Side-chain changes in a nanobody against an Oscillospiraceae cupin

The starting design is a 126-residue nanobody (VHH) that rests all three of its binding loops, the CDRs, against strands and loops of a cupin domain-containing protein from Oscillospiraceae.

Target sequence: MTLMCIPVGGDIGVEIHPDTDQCIRVEAGRAIVRMGACKDKLEHCHQLAAGDTVFVPCGTWHNICNVGSSPLKLSSIYVPPHHPRGTIHRTKAEAERAEH

Starting nanobody: QVQLVESGGGLVQPGGSLRLSCAASGSDFISIYSGWYRQAPGKQRELVAHITILDETGYADSVKGRFTISRDNAKNTVYLQMNSLKPEDTAVYYCNERSIPRPDVRAPNSGVYTSWGQGTQVTVSS

Co-folded model of the target and the binder:
Amino acid sequence: MTLMCIPVGGDIGVEIHPDTDQCIRVEAGRAIVRMGACKDKLEHCHQLAAGDTVFVPCGTWHNICNVGSSPLKLSSIYVPPHHPRGTIHRTKAEAERAEH
Amino acid sequence: QVQLVESGGGLVQPGGSLRLSCAASGSDFISIYSGWYRQAPGKQRELVAHITILDETGYADSVKGRFTISRDNAKNTVYLQMNSLKPEDTAVYYCNERSIPRPDVRAPNSGVYTSWGQGTQVTVSS
């Protein structure tokens, strides 16, 4: 689990995680999450408030912007793909939401 | 990208008022943060007021109750209404904007863009 604090007017930066899913929870503040299949077009846009969670599938370009007037505090959990025992092919693990 | 033009500065007596404007150009971008900063001679630039896309505002303690930030989305303009001006408010005032491309727009950088105005002088003197 990773904890982040984003200053007013800041963002985490456009990023992608090709091999893991990510669950992100807003612990404090207000955010806009943007997601897309292409780096140059993040067409899915959602506002988030404290207590909200967003699931970012592996291979999804995304950014999170602080749109509130206080520091944005986030927690995130990365979920690696499930790997069946004894195979060289791996299945993606289903994302698991963090428990409080 | 986004060009910012400040206006409304000038010379005013203590207790007077001024309204600063920051007009933004650029149709493919959405402002998510607008801020007014100021820098007095020999001092570091400091945040005065900000407004977000959600209309949430913040003010420096030194200007609370005297200054008001607002936005007119139809004109792409952010205002700073400055009342009860004091000599210590004398500075160059800069507008700052952070923006993202509109959801339907392709951009080589889809992240957050930052722009600054050239500044407008405010002088409070008798």

Every structure and binding effect described here comes from computation, and none has been measured. Residues are numbered sequentially along each chain, without an antibody numbering scheme.

In CDR1, the binder's I32 lies against target C65 and V67, and Y33 against target V8 and G9. CDR2 follows the target loop from V67 to S69, while its E56 forms a salt bridge with target R30. The long CDR3 reaches from target G9 and D11, past R34, to the loop around D40. Each variant is compared with the incumbent, the best design so far, and its changes are carried forward only if it ranks higher.

The variant T57Y/G111V ranks lower than the starting design. In CDR2, position 57 loses its backbone hydrogen bond to target S69, and the binder's H50 also stops bonding to that serine. In CDR3, G111 lightly brushes target V14, R34 and N63, whereas valine finds no consistent partner. New CDR3 contacts with target D40 evidently do not compensate, and either change could be responsible.

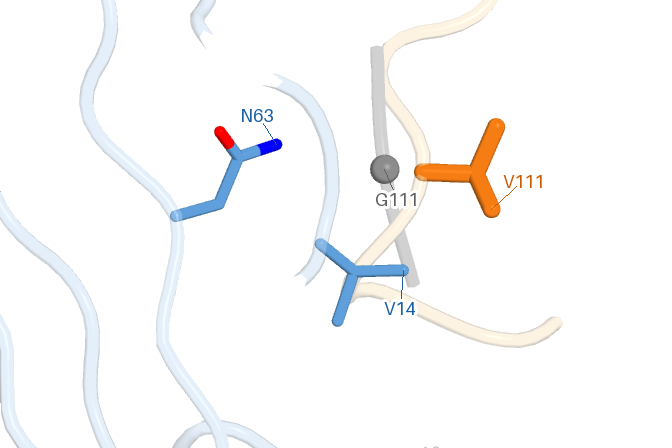
G111V is shown near target V14 and N63, with the old side chain in gray, the new one in orange and target residues in blue. The close-ups each come from a single predicted structure, whose polar contacts are dashed; the text follows the consensus of the predictions, so the two can differ.

Y33V/L54H ranks about level with the incumbent. The smaller valine in CDR1 still reaches target V8 and G9, suggesting that this contact does not require a ring. In CDR2, histidine keeps leucine's contact with target R30 but gives up V67. Small gains and losses elsewhere may cancel out.

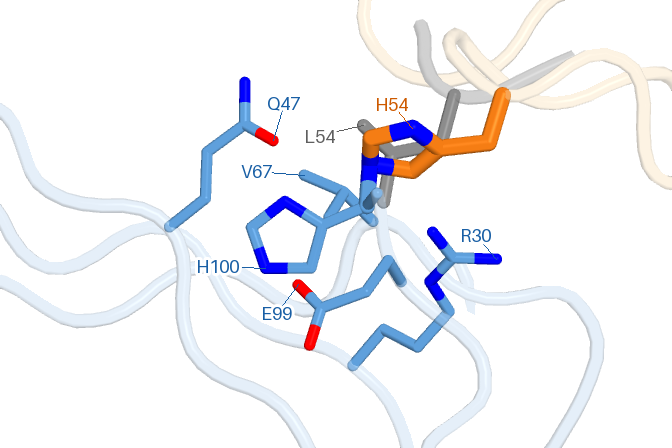
L54H is shown with target residues including R30, Q47 and V67.

I32F/G111S is predicted to bind more tightly and becomes the incumbent. The binder's F32 retains isoleucine's contacts with target C65 and V67 and extends to G9. Glycine leaves its backbone exposed, offering a surface that an aromatic ring can cover. S111 makes the same glancing contacts as G111, so the ring is the more visible explanation, although the paired changes cannot be separated.

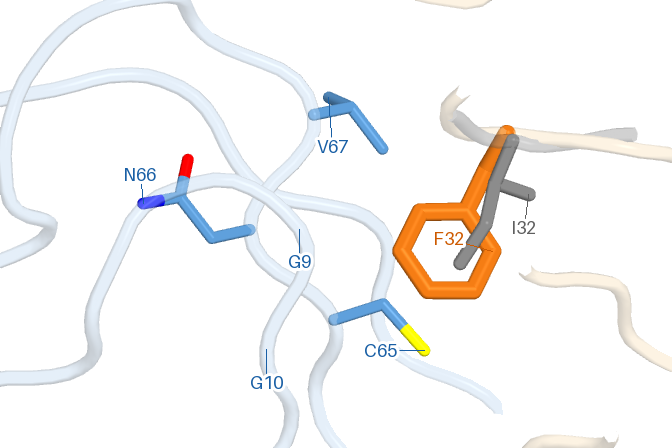
I32F is shown among target G9, G10, C65, N66 and V67.

With H50Q/I53M, predicted binding is essentially unchanged. Within CDR2, the longer methionine adds the target's I32 to the existing contact with target V67. Glutamine, however, only grazes target V8 and lacks histidine's packing and hydrogen bond with target S69. A hydrophobic gain may be offsetting a looser hold on that loop.

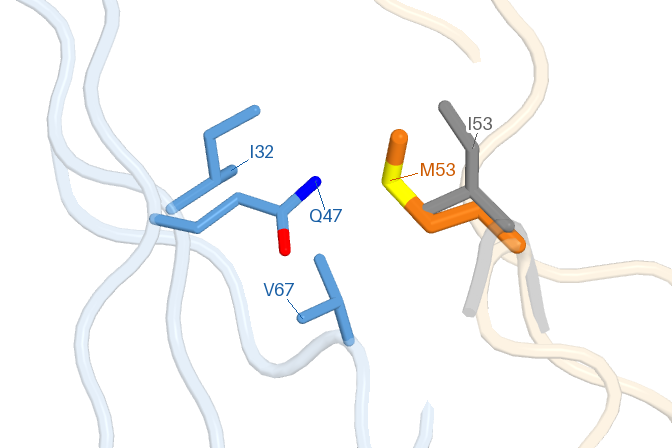
I53M appears beside target I32, Q47 and V67.

R106W also leaves the ranking about where it was. This CDR3 arginine lies along target D40 and K41 and forms a salt bridge with D40. Tryptophan retains only the packing against D40, while the backbone of the binder's N109 gains a hydrogen bond to that aspartate. The salt bridge therefore seems replaceable when other contacts take over.

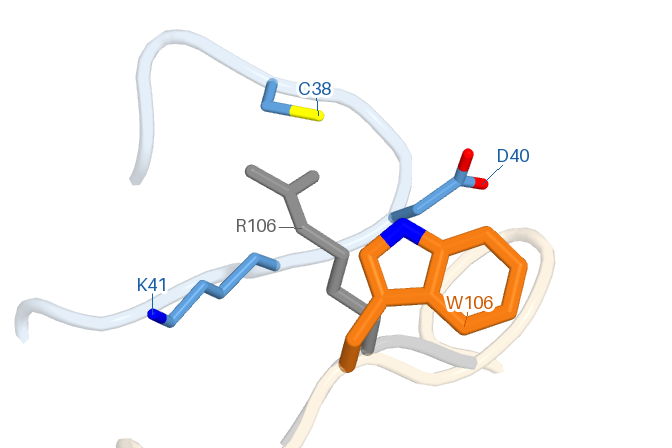
R106W is shown with target C38, D40 and K41.

P108L is predicted to bind more weakly. The CDR3 proline only skims target D40, and leucine makes no lasting contact, so the interface explains little. Proline restricts the backbone, and its value here may lie in holding the loop in shape.

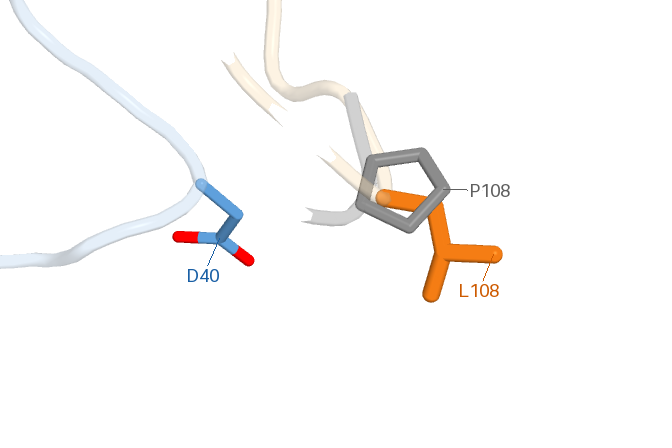
P108L is shown near target D40.

G58L/P101Y ranks far lower. In the incumbent, G58 of CDR2 is in marginal contact with target S69, as is P101 of CDR3 with target R34. The variant cannot be placed reliably on the target, leaving no new contacts to interpret. Both changes put bulk in place of a residue with unusual backbone preferences, and either might distort its loop.

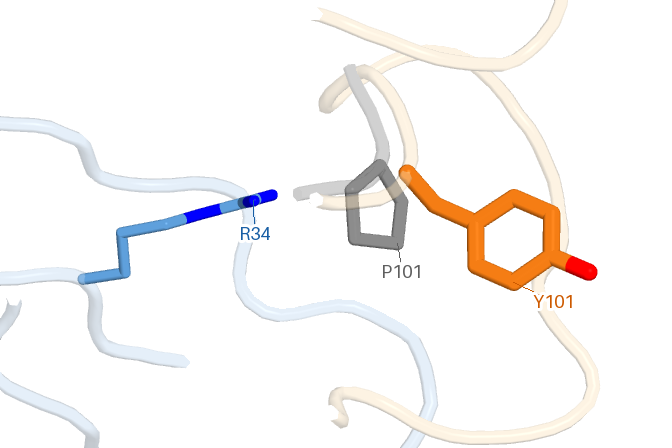
P101Y appears with target R34.

For F32A/N109R, predicted binding is much weaker, and again the modelled placement is too uncertain to read. Alanine removes the CDR1 ring that covers target G9, C65 and V67. Arginine introduces a positive charge where N109 of CDR3 brushes target K39, itself positive. Lost packing and charge repulsion are both plausible causes.

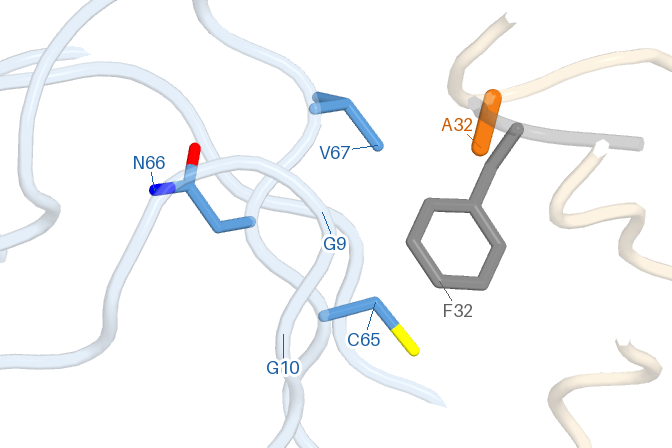
F32A is shown with target G9, G10, C65, N66 and V67.

P101V, made alone, ranks far below the incumbent. Where proline only grazes target R34, valine forms a backbone hydrogen bond to it, and the only loss elsewhere is between the binder's E56 and target G68. These contacts do not explain so large a drop. More likely, proline supports the conformation of CDR3, which could also bear on the G58L/P101Y result.

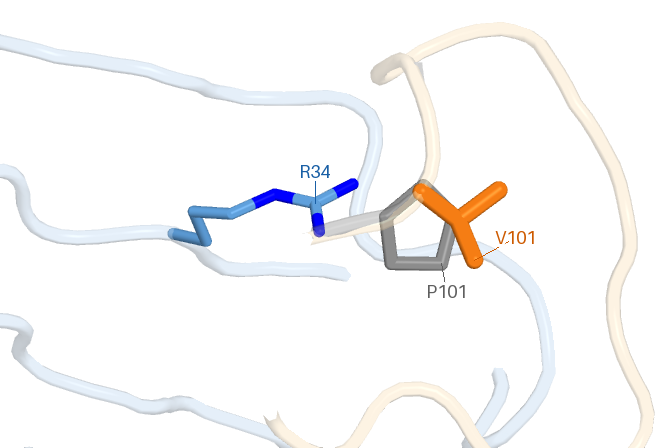
P101V is shown beside target R34.

A107V/S111G ranks higher and takes over as the incumbent, keeping F32 and restoring the original glycine at 111. Position 107 makes the same backbone-to-backbone hydrogen bond with target D40 as before, and position 111 still skims target V14, R34 and N63. The contacts offer no explanation. Branched valine might steady CDR3, or glycine might relax it at a tight spot.

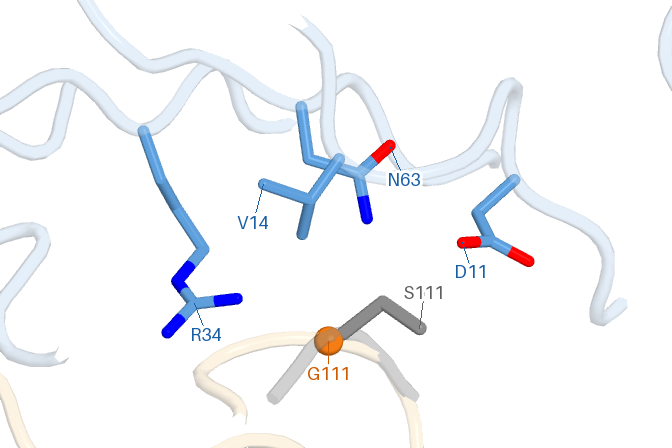
S111G is shown among target D11, V14, R34 and N63.

The charge reversal R98E is predicted to bind more weakly. In the incumbent, this CDR3 arginine donates a hydrogen bond to the backbone of target G9 and forms a salt bridge with target D11. Glutamate rests against G9 but makes neither interaction, and its negative charge is probably a poor match for the nearby aspartate.

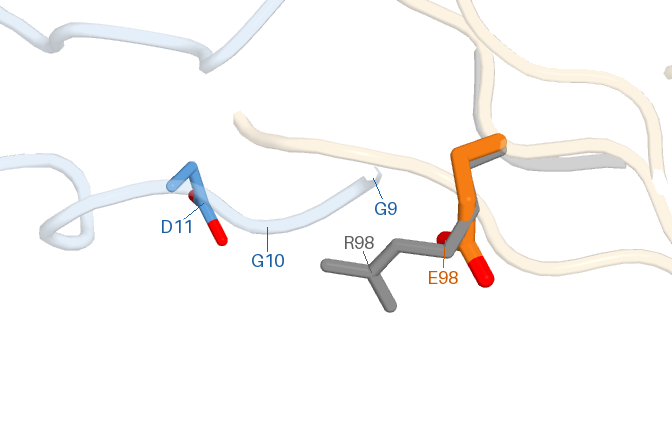
R98E appears beside target G9, G10 and D11.

Y33R/R98L falls far lower in the ranking. Leucine touches target G9 but has no polar side-chain group to replace arginine's bonds. In CDR1, R33 keeps target V8 and loses G9. The disturbance spreads, with the binder's F32 leaving target C65 and its H50 no longer packed against target V8 and S69. Together, the changes appear to loosen all three loops.

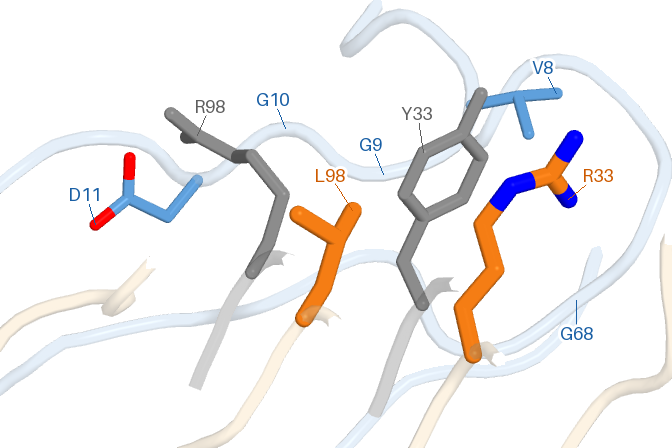
Y33R/R98L is shown with target V8, G9, G10, D11 and G68.

T57I makes little difference to predicted binding. Like tyrosine earlier, isoleucine loses the backbone hydrogen bond to target S69, and the binder's H50 lets go of that serine too. In exchange, L54 reaches target Q47, and E56 gains contacts with target G68 and S69. CDR2 seems able to settle into a comparable arrangement.

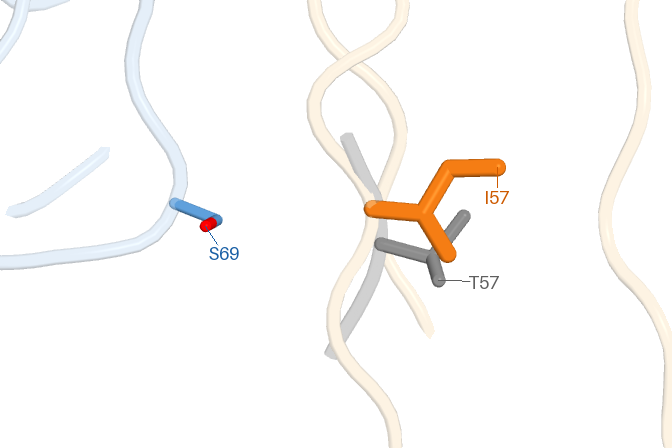
T57I is shown next to target S69.

R98Q/P103W is predicted to bind far more weakly. Glutamine preserves the hydrogen bond to the backbone of target G9 but, being neutral, cannot form the salt bridge with D11. Further along CDR3, P103 lies against target E43 and C45, while tryptophan meets only E43. The missing charge, reduced packing and loss of proline's rigidity could all contribute.

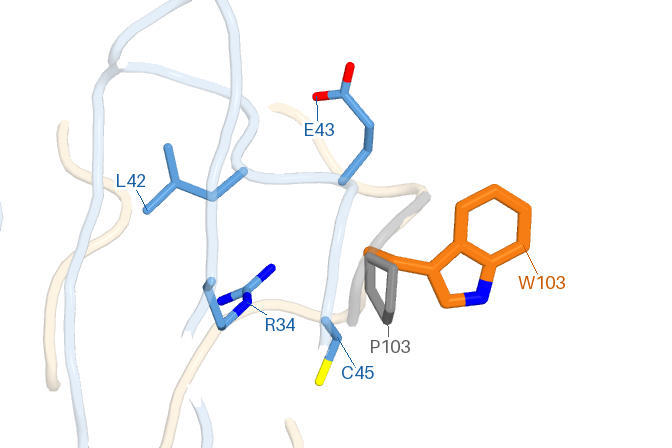
P103W is shown with target R34, L42, E43 and C45.

R106S/V107S ranks lower. The short S106 scarcely reaches target D40 and K41 and has no salt bridge, whereas S107 retains the backbone bond to D40. Target R34 also switches its hydrogen bond from the backbone of binder S110 to that of P101. Since tryptophan is tolerated at 106, size may matter more than charge there, though losing V107 could also account for the drop.

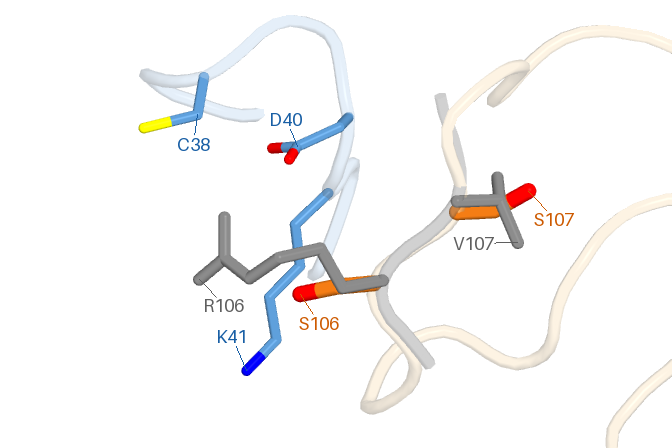
R106S/V107S appears with target C38, D40 and K41.

With V112Y, the nanobody is predicted to bind more weakly. Tyrosine keeps this CDR3 valine's contact with target D11 and adds G10, so the contacts alone do not explain the result. The ring may crowd the loop or displace water from the aspartate. Touching more of the target is not always favorable.

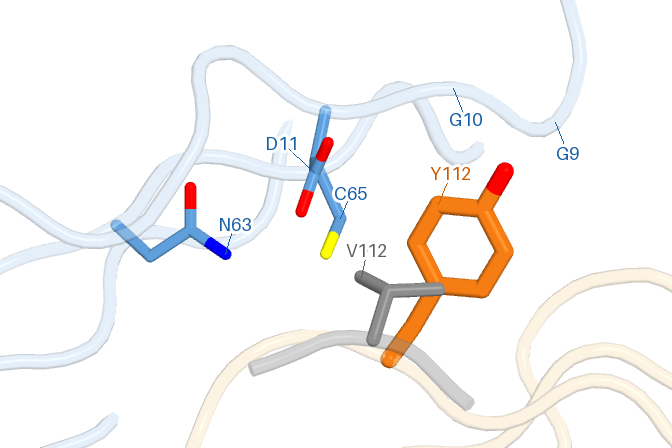
V112Y is shown among target G9, G10, D11, N63 and C65.

T57A/S110D ranks much lower. In CDR3, S110 bonds through its backbone to target R34 and also hydrogen bonds to the target backbone from K39 to K41. Aspartate rearranges this network, gaining a salt bridge with target R34 and a bond to the backbone of L42. Unlike serine's hydroxyl, its carboxylate cannot donate to a backbone carbonyl, and it is costly to bury. A57 loses the bond to target S69, but T57I tolerates that loss, which points tentatively to S110D.

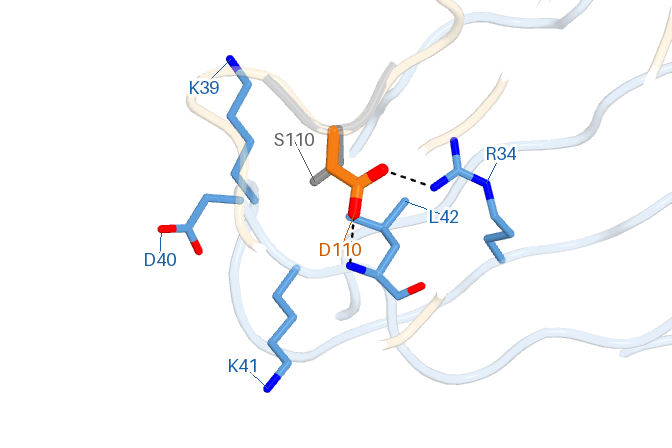
S110D is shown with target R34, K39, D40, K41 and L42.

I100F is predicted to bind more tightly and is carried forward. Isoleucine at this CDR3 position contacts only target R34, while phenylalanine also covers the target's I32 and C65. Because the change is made alone, the gain belongs to it. The broad ring probably fills out a largely hydrophobic patch on the target's strands.

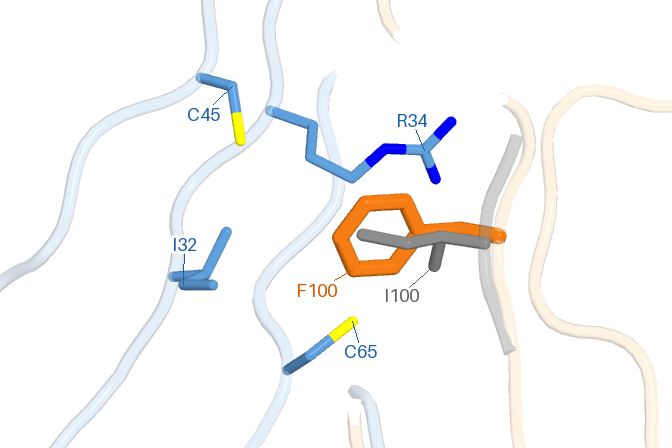
I100F appears with target I32, R34, C45 and C65.

P101V/S110E ranks below this new incumbent. V101 again gains a backbone hydrogen bond to target R34. Like aspartate, E110 forms a salt bridge with R34 and bonds to the backbone of target L42, while serine's original hydrogen bonds disappear. The drop is milder than for P101V alone, but the incumbent has changed since then, so glutamate's own effect remains unknown.

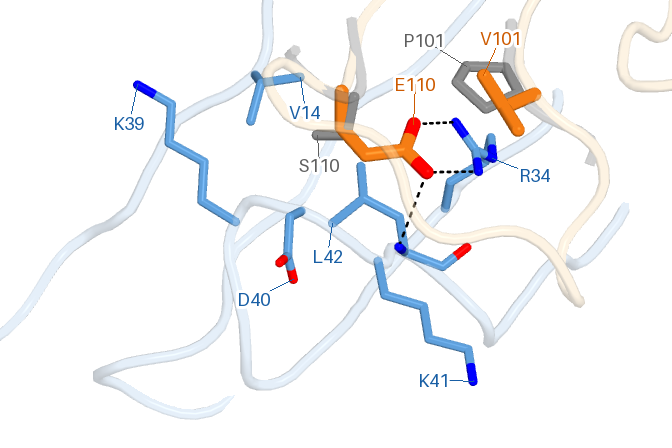
P101V/S110E is shown with target V14, R34 and K39 through L42.

The best design overall is I32F/A107V/I100F. It ranks far higher than the starting nanobody, and its interface is predicted with confidence.

Final nanobody: QVQLVESGGGLVQPGGSLRLSCAASGSDFISFYSGWYRQAPGKQRELVAHITILDETGYADSVKGRFTISRDNAKNTVYLQMNSLKPEDTAVYYCNERSFPRPDVRVPNSGVYTSWGQGTQVTVSS

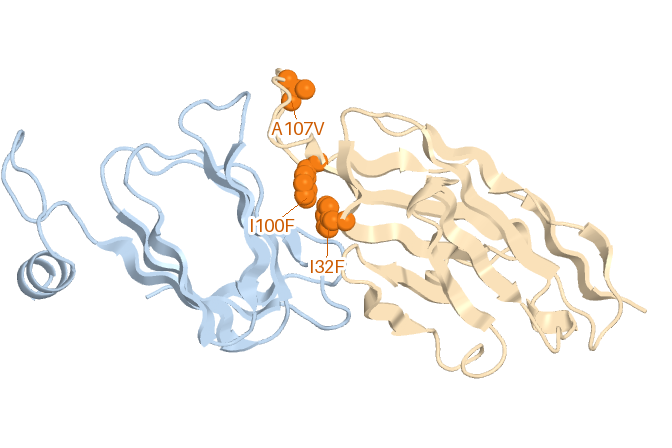
The whole final complex is shown with the target in pale blue, the binder in pale orange and side chains that differ from the start as orange spheres.

Against this target, the predictions favor aromatic packing around C65. The binder's F100 covers it along with target I32 and R34, and F32 covers it along with target G9 and V67. The evidence is cleanest for F100, since position 32 changes only in pairs. Nearby, binder position 33 appears to accept tyrosine or valine against target V8 and G9.

Around that core, the favored polar residues are R98, which engages target G9 and D11, and probably a small, neutral serine at 110 against the target's K39 loop. A large side chain at 106 seems to suit target D40, which is also held by the backbone of binder V107. CDR2 grips target R30 and V67 to S69 through H50, T52, I53, L54, E56 and T57; it tolerates some substitutions, though no variant changing it ranks higher.

The predictions argue for keeping the CDR3 prolines, especially P101 and P108, despite their slight contacts, and for keeping position 111 small. They disfavor an acid at 98 and tyrosine at 112 and, less certainly, a neutral residue at 98 or an acid at 110. An added hydrogen bond or salt bridge seems a poor trade when it puts the shape of CDR3 at risk.